Q: Which surface of the target does the binder cover?

A: It covers a patch where exposed strands meet loops, with greasy residues set among charged ones. The target is a carboxypeptidase regulatory-like domain-containing protein from Haloplanus, and the binder is a nanobody, a small single-domain antibody. Residues are numbered sequentially along each chain shown.

Target sequence: MRRRRLLALLGSLSLAGCTGGPGDPITSLAVNKDDTAHTVAARVVRDEQVVIEGTVTVDAEGVAELGTTPWRAGRYRVTARVDGEPALDETVRAEEWFNQLDVVVDADGSVELNRARAA

Starting binder sequence: EVQLLESGGGLVQPGGSLRLSCAASGRTLSNYDLAWFRQAPGKERELVSEIKSDGSTDYADSVKGRFTISRDNSKNTLYLQMNSLKPEDTAVYYCNAEKRLGNVNIHYWGQGTLVTVSS

A model of the two together, with the target as the first chain:
Amino acid sequence: MRRRRLLALLGSLSLAGCTGGPGDPITSLAVNKDDTAHTVAARVVRDEQVVIEGTVTVDAEGVAELGTTPWRAGRYRVTARVDGEPALDETVRAEEWFNQLDVVVDADGSVELNRARAA
Amino acid sequence: EVQLLESGGGLVQPGGSLRLSCAASGRTLSNYDLAWFRQAPGKERELVSEIKSDGSTDYADSVKGRFTISRDNSKNTLYLQMNSLKPEDTAVYYCNAEKRLGNVNIHYWGQGTLVTVSS
């Protein structure tokens, strides 16, 4: 099943892939959609505790891992700097399991948070 | 920024042929999966054919044997040869490029080229 043609999953998941479930850790990736490399420094705070903190240089159209933490429901604050400049400060409340919390540098220079369930 | 520009659409009689081109600029798309989609009036956009970065191809059942997708990475161009055209092939045809990065995708779309098949 090609990923362009299949986004159907049980419930409201929109992915296909390997195994995954509530026992898996949350992984935070830096994703660079831009055509130049960027240095991404990110910090994830869950309910006042730093649970992920990392700095990576991500090649053009590349991906690098920022860190992992065990899943727990809670309030997640994600901050990131890109090339030394503040670029992201978002808070999400998560009551249902997820396993991806990614900092995405878009081609237009904007920076977004992606929360997802990857199998 | 990547731009995709389709050309080669027009009015053709049933049984005729057209060749669509999609010229990409701003970035080399050799590691992208490329595709043609089409949208007829009052219908949802549908996949017509895909050619992956490794050269493998796939076709919608309604066009197998009549349409041939190809790519020329040296010209950064995607093609669709459409033979034995039918009125049901009337649609706006869109070029698409996609690359997976972690749990997100880079997507690019062209503006489309109209193909009208009528007597």

In the starting model, the binder's third loop (CDR3) does much of the work. Its Leu101, Val104 and Ile106 pack against the target around Val31, Lys33 and Glu61, while its Asn103 hydrogen-bonds to the target's Gln100. Glu61 of the target is a hub: the binder's Arg27 and Lys99 form salt bridges with it, and the binder's Tyr32 hydrogen-bonds to it. At one edge, the binder's Glu50 and Glu98 pair with the target's Arg4.

Every structure and every verdict here is computed, not measured: binding is judged from modelled complexes and how sound their interfaces look. Each variant is compared with the parent, the best design so far, and replaces it only if predicted to be better.

Q: Does the variant R27L + L101R affect how the binder binds the target?

A: It seems to: binding is predicted to weaken, and the parent stays. In the parent, Arg27 in the first loop (CDR1) packs on the target's Asp35 and Glu61 and forms salt bridges with both, while Leu101 packs on the target's Val31, Lys33 and Glu61. The variant's model is too uncertain to show new contacts. Arg27 probably matters for its charge and Leu101 for its greasy bulk, but the two swaps can't be judged separately.

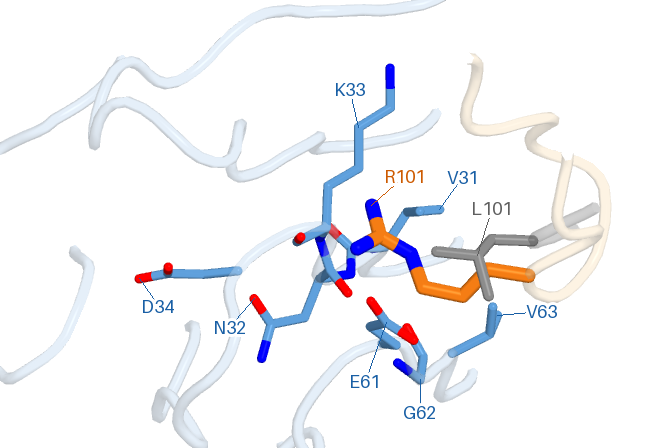
The L101R swap laid onto the earlier design's pose, old side chain gray, new one orange, and target residues including Val31, Lys33 and Glu61 blue. The close-ups each come from a single predicted structure, whose polar contacts are dashed; the text counts only contacts that most of the models share.

Q: Does N103H make this binder a better binder?

A: Yes, it is predicted to, and His103 joins the parent. The old Asn103, in CDR3, packs on the target's Gln100 and hydrogen-bonds to it. His103 still packs on Gln100, and also reaches the target's Thr27, Leu29 and Asp102, with a hydrogen bond to Asp102. A likely reason is that the larger, aromatic histidine covers more surface while staying polar enough to suit an acidic neighbor.

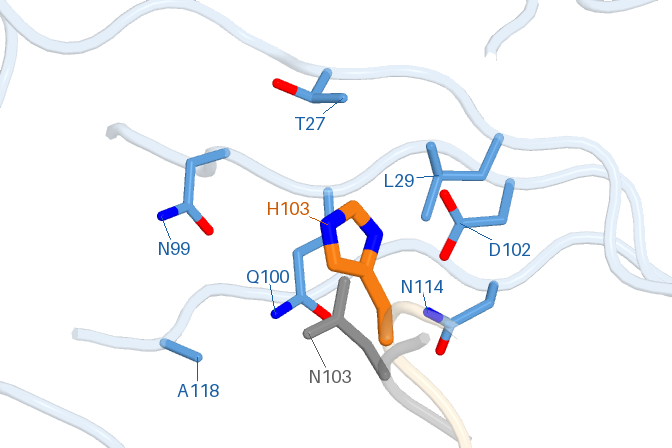
The N103H swap, with target residues including Leu29, Gln100 and Asp102 drawn.

Q: Does L34F + L101N leave the binder binding the target better or worse than the parent?

A: Worse, and by a wide margin in the prediction, so neither swap is kept. Leu34, in CDR1, has no steady contact with the target, whereas Leu101 packs on the target's Val31, Lys33 and Glu61. With both changed, the model gives no dependable placement. Asparagine is smaller and more polar than leucine, which probably suits the target's Val31 poorly, though the change at position 34 may also contribute.

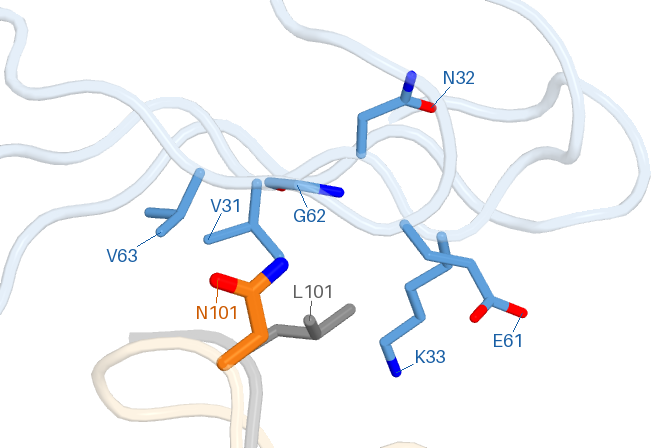
The L101N swap laid onto the earlier design's pose, with target residues including Val31, Lys33 and Glu61 drawn.

Q: Does I106V affect how the binder binds the target?

A: It seems to: predicted binding weakens greatly, and Ile106 stays. This CDR3 side chain packs on the target's Lys33 and Glu61. Valine is just as greasy but slightly smaller, so it may fill the space less well. Even so, the contacts don't explain why so small a trim costs so much, and the variant's own pose is too unsure to help.

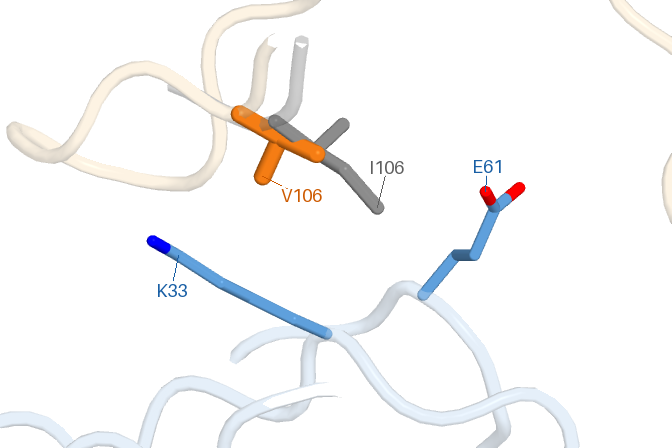
The I106V swap, with the target's Lys33 and Glu61 drawn.

Q: Does E50D make this binder a better binder?

A: No, it is predicted to be no different, and the parent keeps Glu50. This position is in the second loop (CDR2). The starting model pairs Glu50 with the target's Arg4, but in the current parent it has no steady contact, and neither does Asp50. The modelled pose shifts a little. Aspartate keeps the negative charge on a shorter side chain, and with nothing firmly held here, there is probably little to lose.

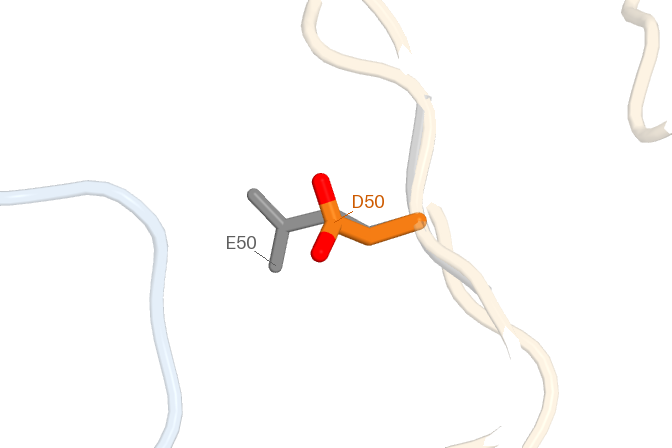
The E50D swap, with the old binder laid onto the new pose; no target residue is close enough to be drawn.

Q: Does Y32R + L34Y leave the binder binding the target better or worse than the parent?

A: Worse, and the predicted drop is large; the parent is unchanged. Tyr32, in CDR1, hydrogen-bonds to the target's Glu61, while Leu34 makes no steady contact. An arginine might look attractive beside an acid, yet the model finds no reliable pose in which it takes over. Losing the tyrosine probably hurts, but the swap at position 34 came along with it, so the blame can't be divided.

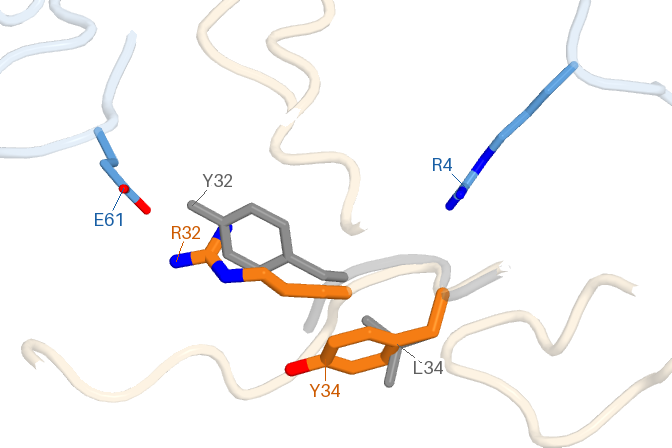
The Y32R and L34Y swaps laid onto the earlier design's pose, with the target's Arg4 and Glu61 drawn.

Q: Does G102R affect how the binder binds the target?

A: It seems to: binding is predicted to weaken, and Gly102 stays. In the parent, this small CDR3 residue only grazes the target's Leu29 and Val63. Arg102 packs on Val63, and the pose shifts. There are gains, as the binder's Arg27 hydrogen-bonds to the backbone of the target's Lys33 and its His103 packs on the target's Ala118. But the binder's Leu101 loses its packing on the target's Val31 and Lys33, and His103 leaves Thr27. The bulky arginine probably costs more greasy contact than it brings.

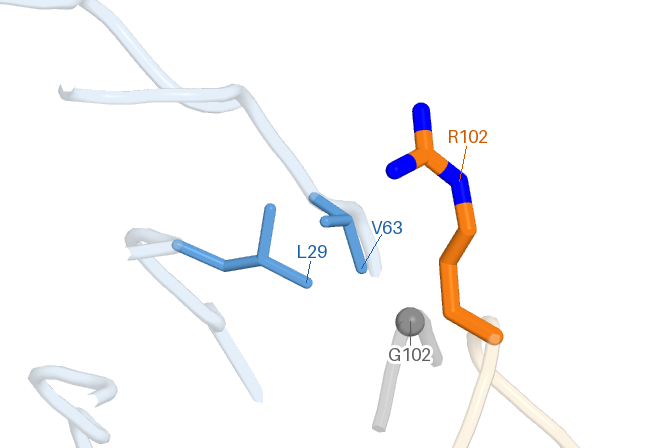
The G102R swap, with the target's Leu29 and Val63 drawn.

Q: Does E50P + D58E make this binder a better binder?

A: No, the prediction shows no real difference, so the parent carries on without them. Both positions are in CDR2, and neither touches the target steadily before or after, although the pose shifts. One swap removes a negative charge and the other keeps one. Since neither side chain is holding the target, a neutral result is unsurprising.

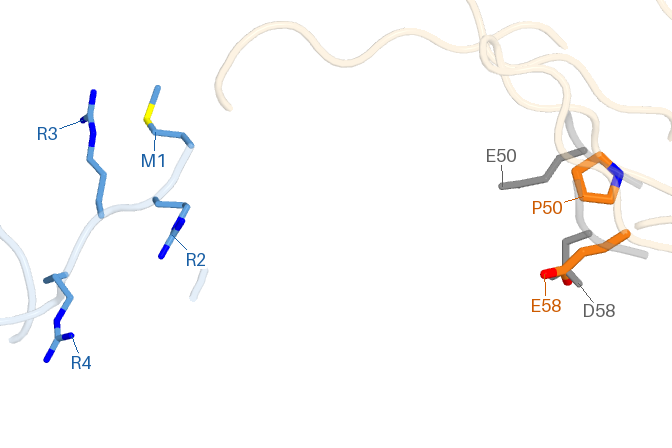
The E50P and D58E swaps, with the target's Met1, Arg2, Arg3 and Arg4 drawn.

Q: Does Y32F leave the binder binding the target better or worse than the parent?

A: Worse, with a steep predicted fall, and Tyr32 remains. Phenylalanine keeps the aromatic ring and removes only the hydroxyl group. In the parent, Tyr32 hydrogen-bonds to the target's Glu61, which phenylalanine's side chain cannot do. As this is the only change, that lost bond is the likeliest reason, though the variant's pose is too doubtful to confirm it.

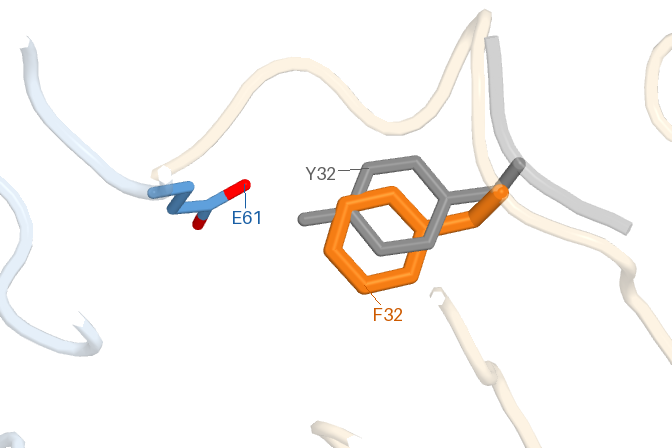
The Y32F swap, with the target's Glu61 drawn.

Q: Does E98D + Y108F affect how the binder binds the target?

A: It seems to: binding is predicted to improve, and both swaps enter the parent. Tyr108, in CDR3, hydrogen-bonds to the target's Glu61. Phe108 gives up that bond and packs on the target's Ala107 instead, a greasy match that may help. Position 98 has no steady contact before or after. The pose also shifts, and the binder's Arg27 gains a hydrogen bond to the backbone of the target's Lys33. The two swaps arrive together, so neither can claim the gain.

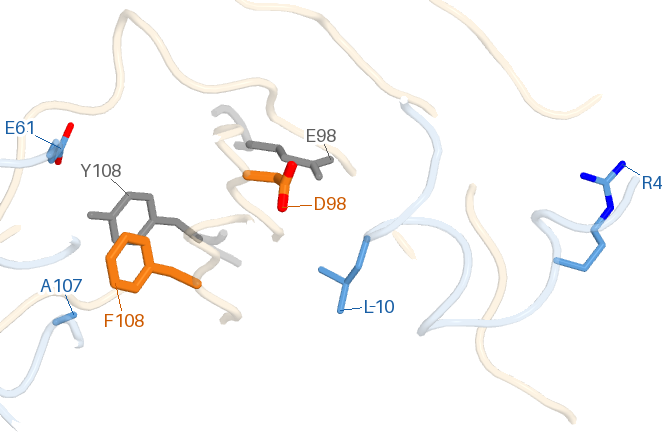
The E98D and Y108F swaps, with the target's Arg4, Leu10, Glu61 and Ala107 drawn.

Q: Does N31P + R100K make this binder a better binder?

A: No, a worse one by prediction, and neither swap is adopted. Asn31, in CDR1, makes only a passing contact with the target's Glu61, and Pro31 makes none that lasts. Position 100, in CDR3, has no steady contact as either arginine or lysine. The visible loss is elsewhere: the binder's Val104 no longer packs on the target's Val31. That may be part of the cost, but the contacts don't show which swap causes it.

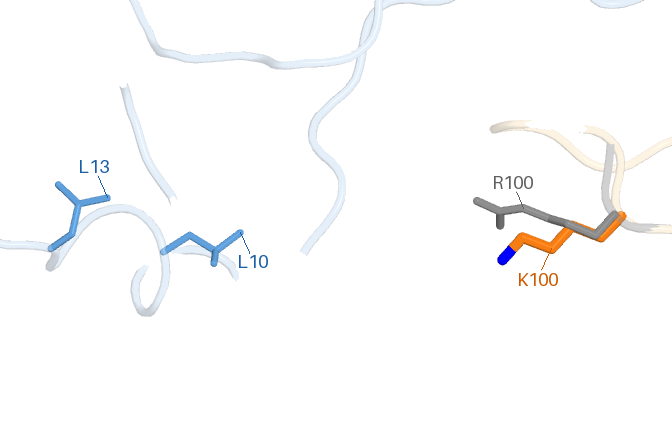
The R100K swap, with the target's Leu10 and Leu13 drawn.

Q: Does I106E leave the binder binding the target better or worse than the parent?

A: Worse, and far worse in the prediction; Ile106 stays again. In this parent it packs on the target's Lys33. Glutamate could in principle attract that lysine, but the model shows no trustworthy pose where it does. Replacing a greasy side chain with a charged one probably forfeits the packing, and the target's acidic Glu61 is also nearby.

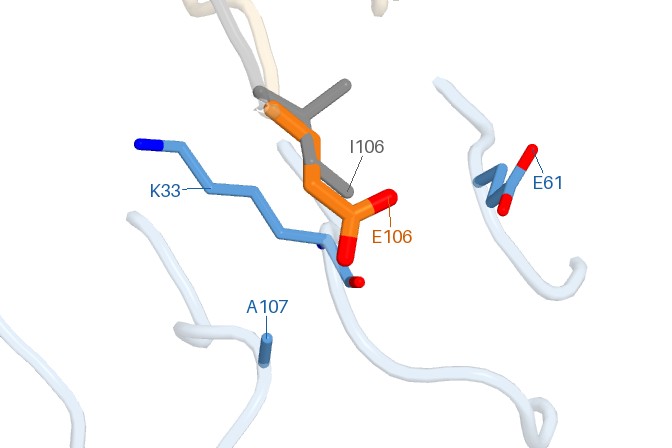
The I106E swap laid onto the earlier design's pose, with the target's Lys33, Glu61 and Ala107 drawn.

Q: Does L101K affect how the binder binds the target?

A: It seems to: predicted binding weakens severely, and the parent keeps Leu101. That leucine now packs on five target residues in a row of strand and loop: Val31, Lys33, Glu61, Gly62 and Val63. Lysine is long enough to reach out but carries a charge, which is likely to be unwelcome beside the two valines and the target's own lysine. No other swap is involved, so the loss belongs to this position.

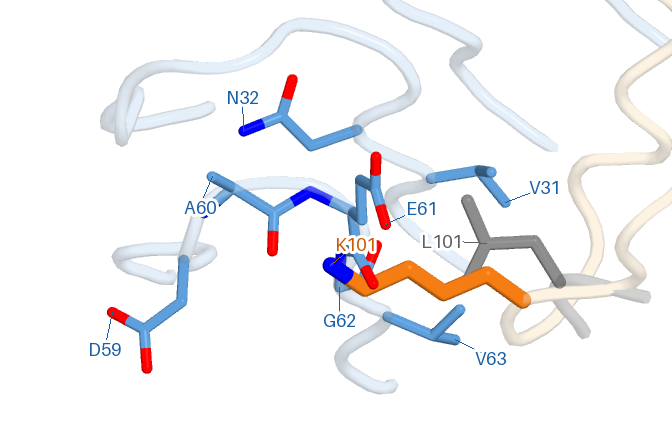
The L101K swap laid onto the earlier design's pose, with target residues including Val31, Lys33, Glu61 and Val63 drawn.

Q: Does R100V + V104N make this binder a better binder?

A: No, a much worse one as modelled, and both swaps are dropped. Arg100 has no steady contact, but Val104 packs on the target's Val31, Lys33 and Asn114. Polar Asn104 is probably a poorer partner for Val31. Still, the variant settles into no clear pose, and the change at position 100 can't be ruled out as a cause.

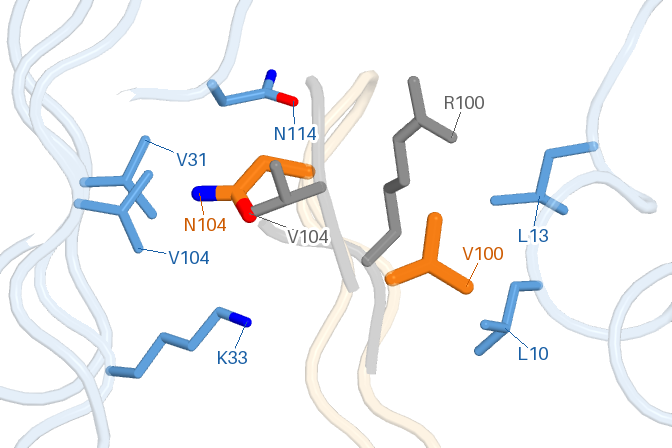
The R100V and V104N swaps laid onto the earlier design's pose, with target residues including Val31, Lys33 and Asn114 drawn.

Q: Does L101P + N105R leave the binder binding the target better or worse than the parent?

A: Worse, by a large predicted margin, and the parent stands. Leu101 packs across the target's Val31, Lys33, Glu61, Gly62 and Val63, while the backbone of Asn105 hydrogen-bonds to the target's Lys33. Proline is smaller and more rigid than leucine, so it probably can't replace that broad contact. What Arg105 does by itself remains unknown, as the model offers no firm view of either new residue.

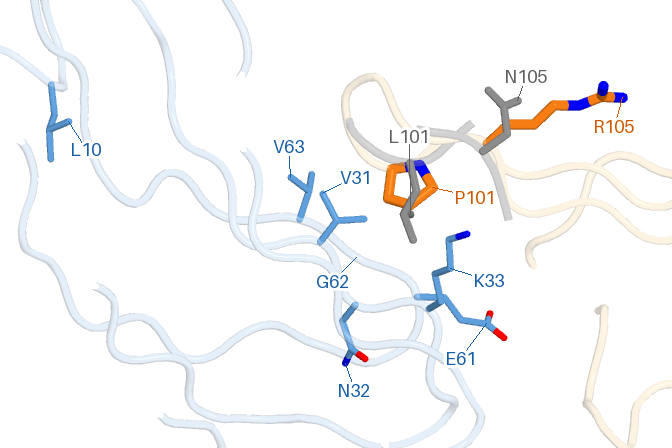
The L101P and N105R swaps, with target residues including Val31, Lys33, Glu61 and Val63 drawn.

Q: Does Y32N + H103N affect how the binder binds the target?

A: It seems to: binding is predicted to weaken sharply, so Tyr32 and His103 both stay. Tyr32 packs on the target's Glu61 and hydrogen-bonds to it. His103 packs on the target's Thr27, Leu29, Gln100 and Asp102, with a hydrogen bond to Asp102. Asparagine is smaller than either residue, so contact is probably lost at both places. The pose is too uncertain to tell how much each swap contributes.

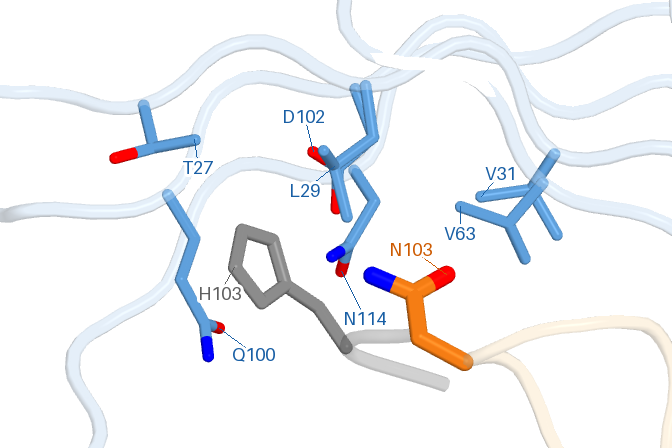
The H103N swap laid onto the earlier design's pose, with target residues including Leu29, Gln100 and Asp102 drawn.

Q: Does G102A + V104L make this binder a better binder?

A: Yes, a far better one by prediction, and both swaps join the parent. Ala102 still only brushes the target's Leu29 and Val63, as glycine did. Leu104 packs on the target's Val31 but no longer on Lys33 or Asn114. His103 picks up the target's Ala118 while losing its packing on Thr27, Leu29 and Asp102. The list of contacts gets shorter, so it doesn't explain the large gain. Both swaps add a little greasy bulk, which may help, but their shares can't be separated.

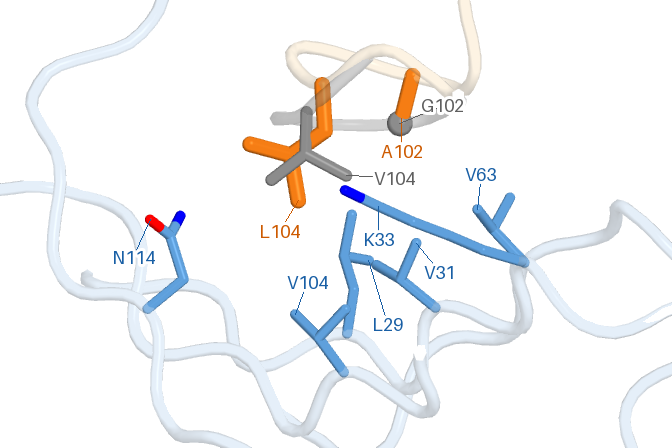
The G102A and V104L swaps, with target residues including Leu29, Val31, Lys33 and Val63 drawn.

Q: Does N105Y leave the binder binding the target better or worse than the parent?

A: Neither; predicted binding looks about equal, and Asn105 is retained. The hydrogen bond to the target's Lys33 comes from the binder's backbone at this position, and it survives the swap, which probably explains the tolerance. The model also gains a salt bridge between the binder's Asp98 and the target's Arg4, and Ala102 now packs on the target's Val63. Neither addition lifts the overall verdict.

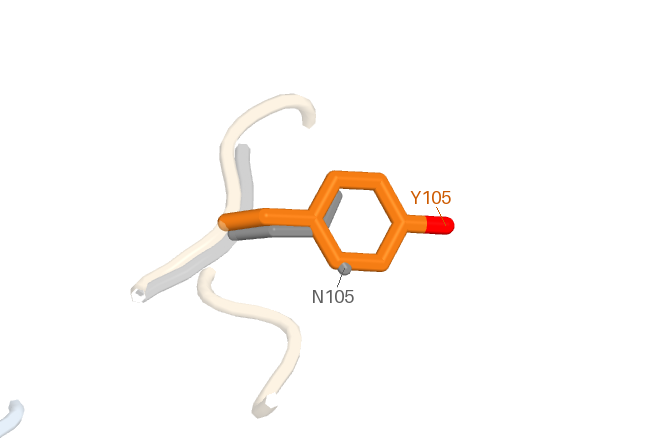
The N105Y swap, with the old binder laid onto the new pose; no target residue is close enough to be drawn.

Q: Which design comes out best?

A: It is the parent carrying N103H, E98D, Y108F, G102A and V104L, and it is predicted to bind far better than the starting design. Its modelled interface is a confident one, but whether it truly binds is unknown.

Final binder sequence: EVQLLESGGGLVQPGGSLRLSCAASGRTLSNYDLAWFRQAPGKERELVSEIKSDGSTDYADSVKGRFTISRDNSKNTLYLQMNSLKPEDTAVYYCNADKRLAHLNIHFWGQGTLVTVSS

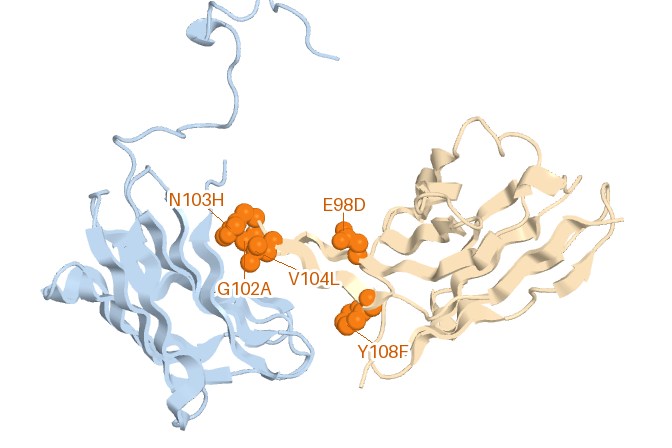
The whole final complex, target pale blue and binder pale orange, with the side chains that differ from the start shown as orange spheres.

Q: What does this target want from a binder?

A: The predictions favor a greasy CDR3 ridge facing the target's Val31, Lys33, Glu61 and Val63. Position 101 wants leucine: lysine alone is heavily penalized, and arginine, asparagine and proline all lose in paired variants. Position 106 wants isoleucine, since both valine and glutamate fail there on their own. Leucine at 104 and alanine at 102 look favorable as a pair, while arginine at 102 loses alone and asparagine at 104 loses alongside another swap.

Around that ridge, the predictions favor polar groups that answer the target's acids. Tyr32 should keep its hydroxyl for Glu61, as even phenylalanine fares far worse. Histidine at 103 beats asparagine and finds a hydrogen bond to Asp102. Arg27 pairs with Glu61 and looks worth keeping, though its only replacement was tested together with a change at 101. Phenylalanine at 108 suits Ala107, with the caution that it came with E98D.

Other positions ask for less. Position 105 holds Lys33 through its backbone and accepts tyrosine, and changes at 50 and 58 make no predicted difference. Positions 31, 34 and 100 changed only in losing pairs, so their own preferences remain open. Above all, the predictions advise against putting charge or lost bulk into the ridge at 101 and 106, or giving up the tyrosine that meets Glu61.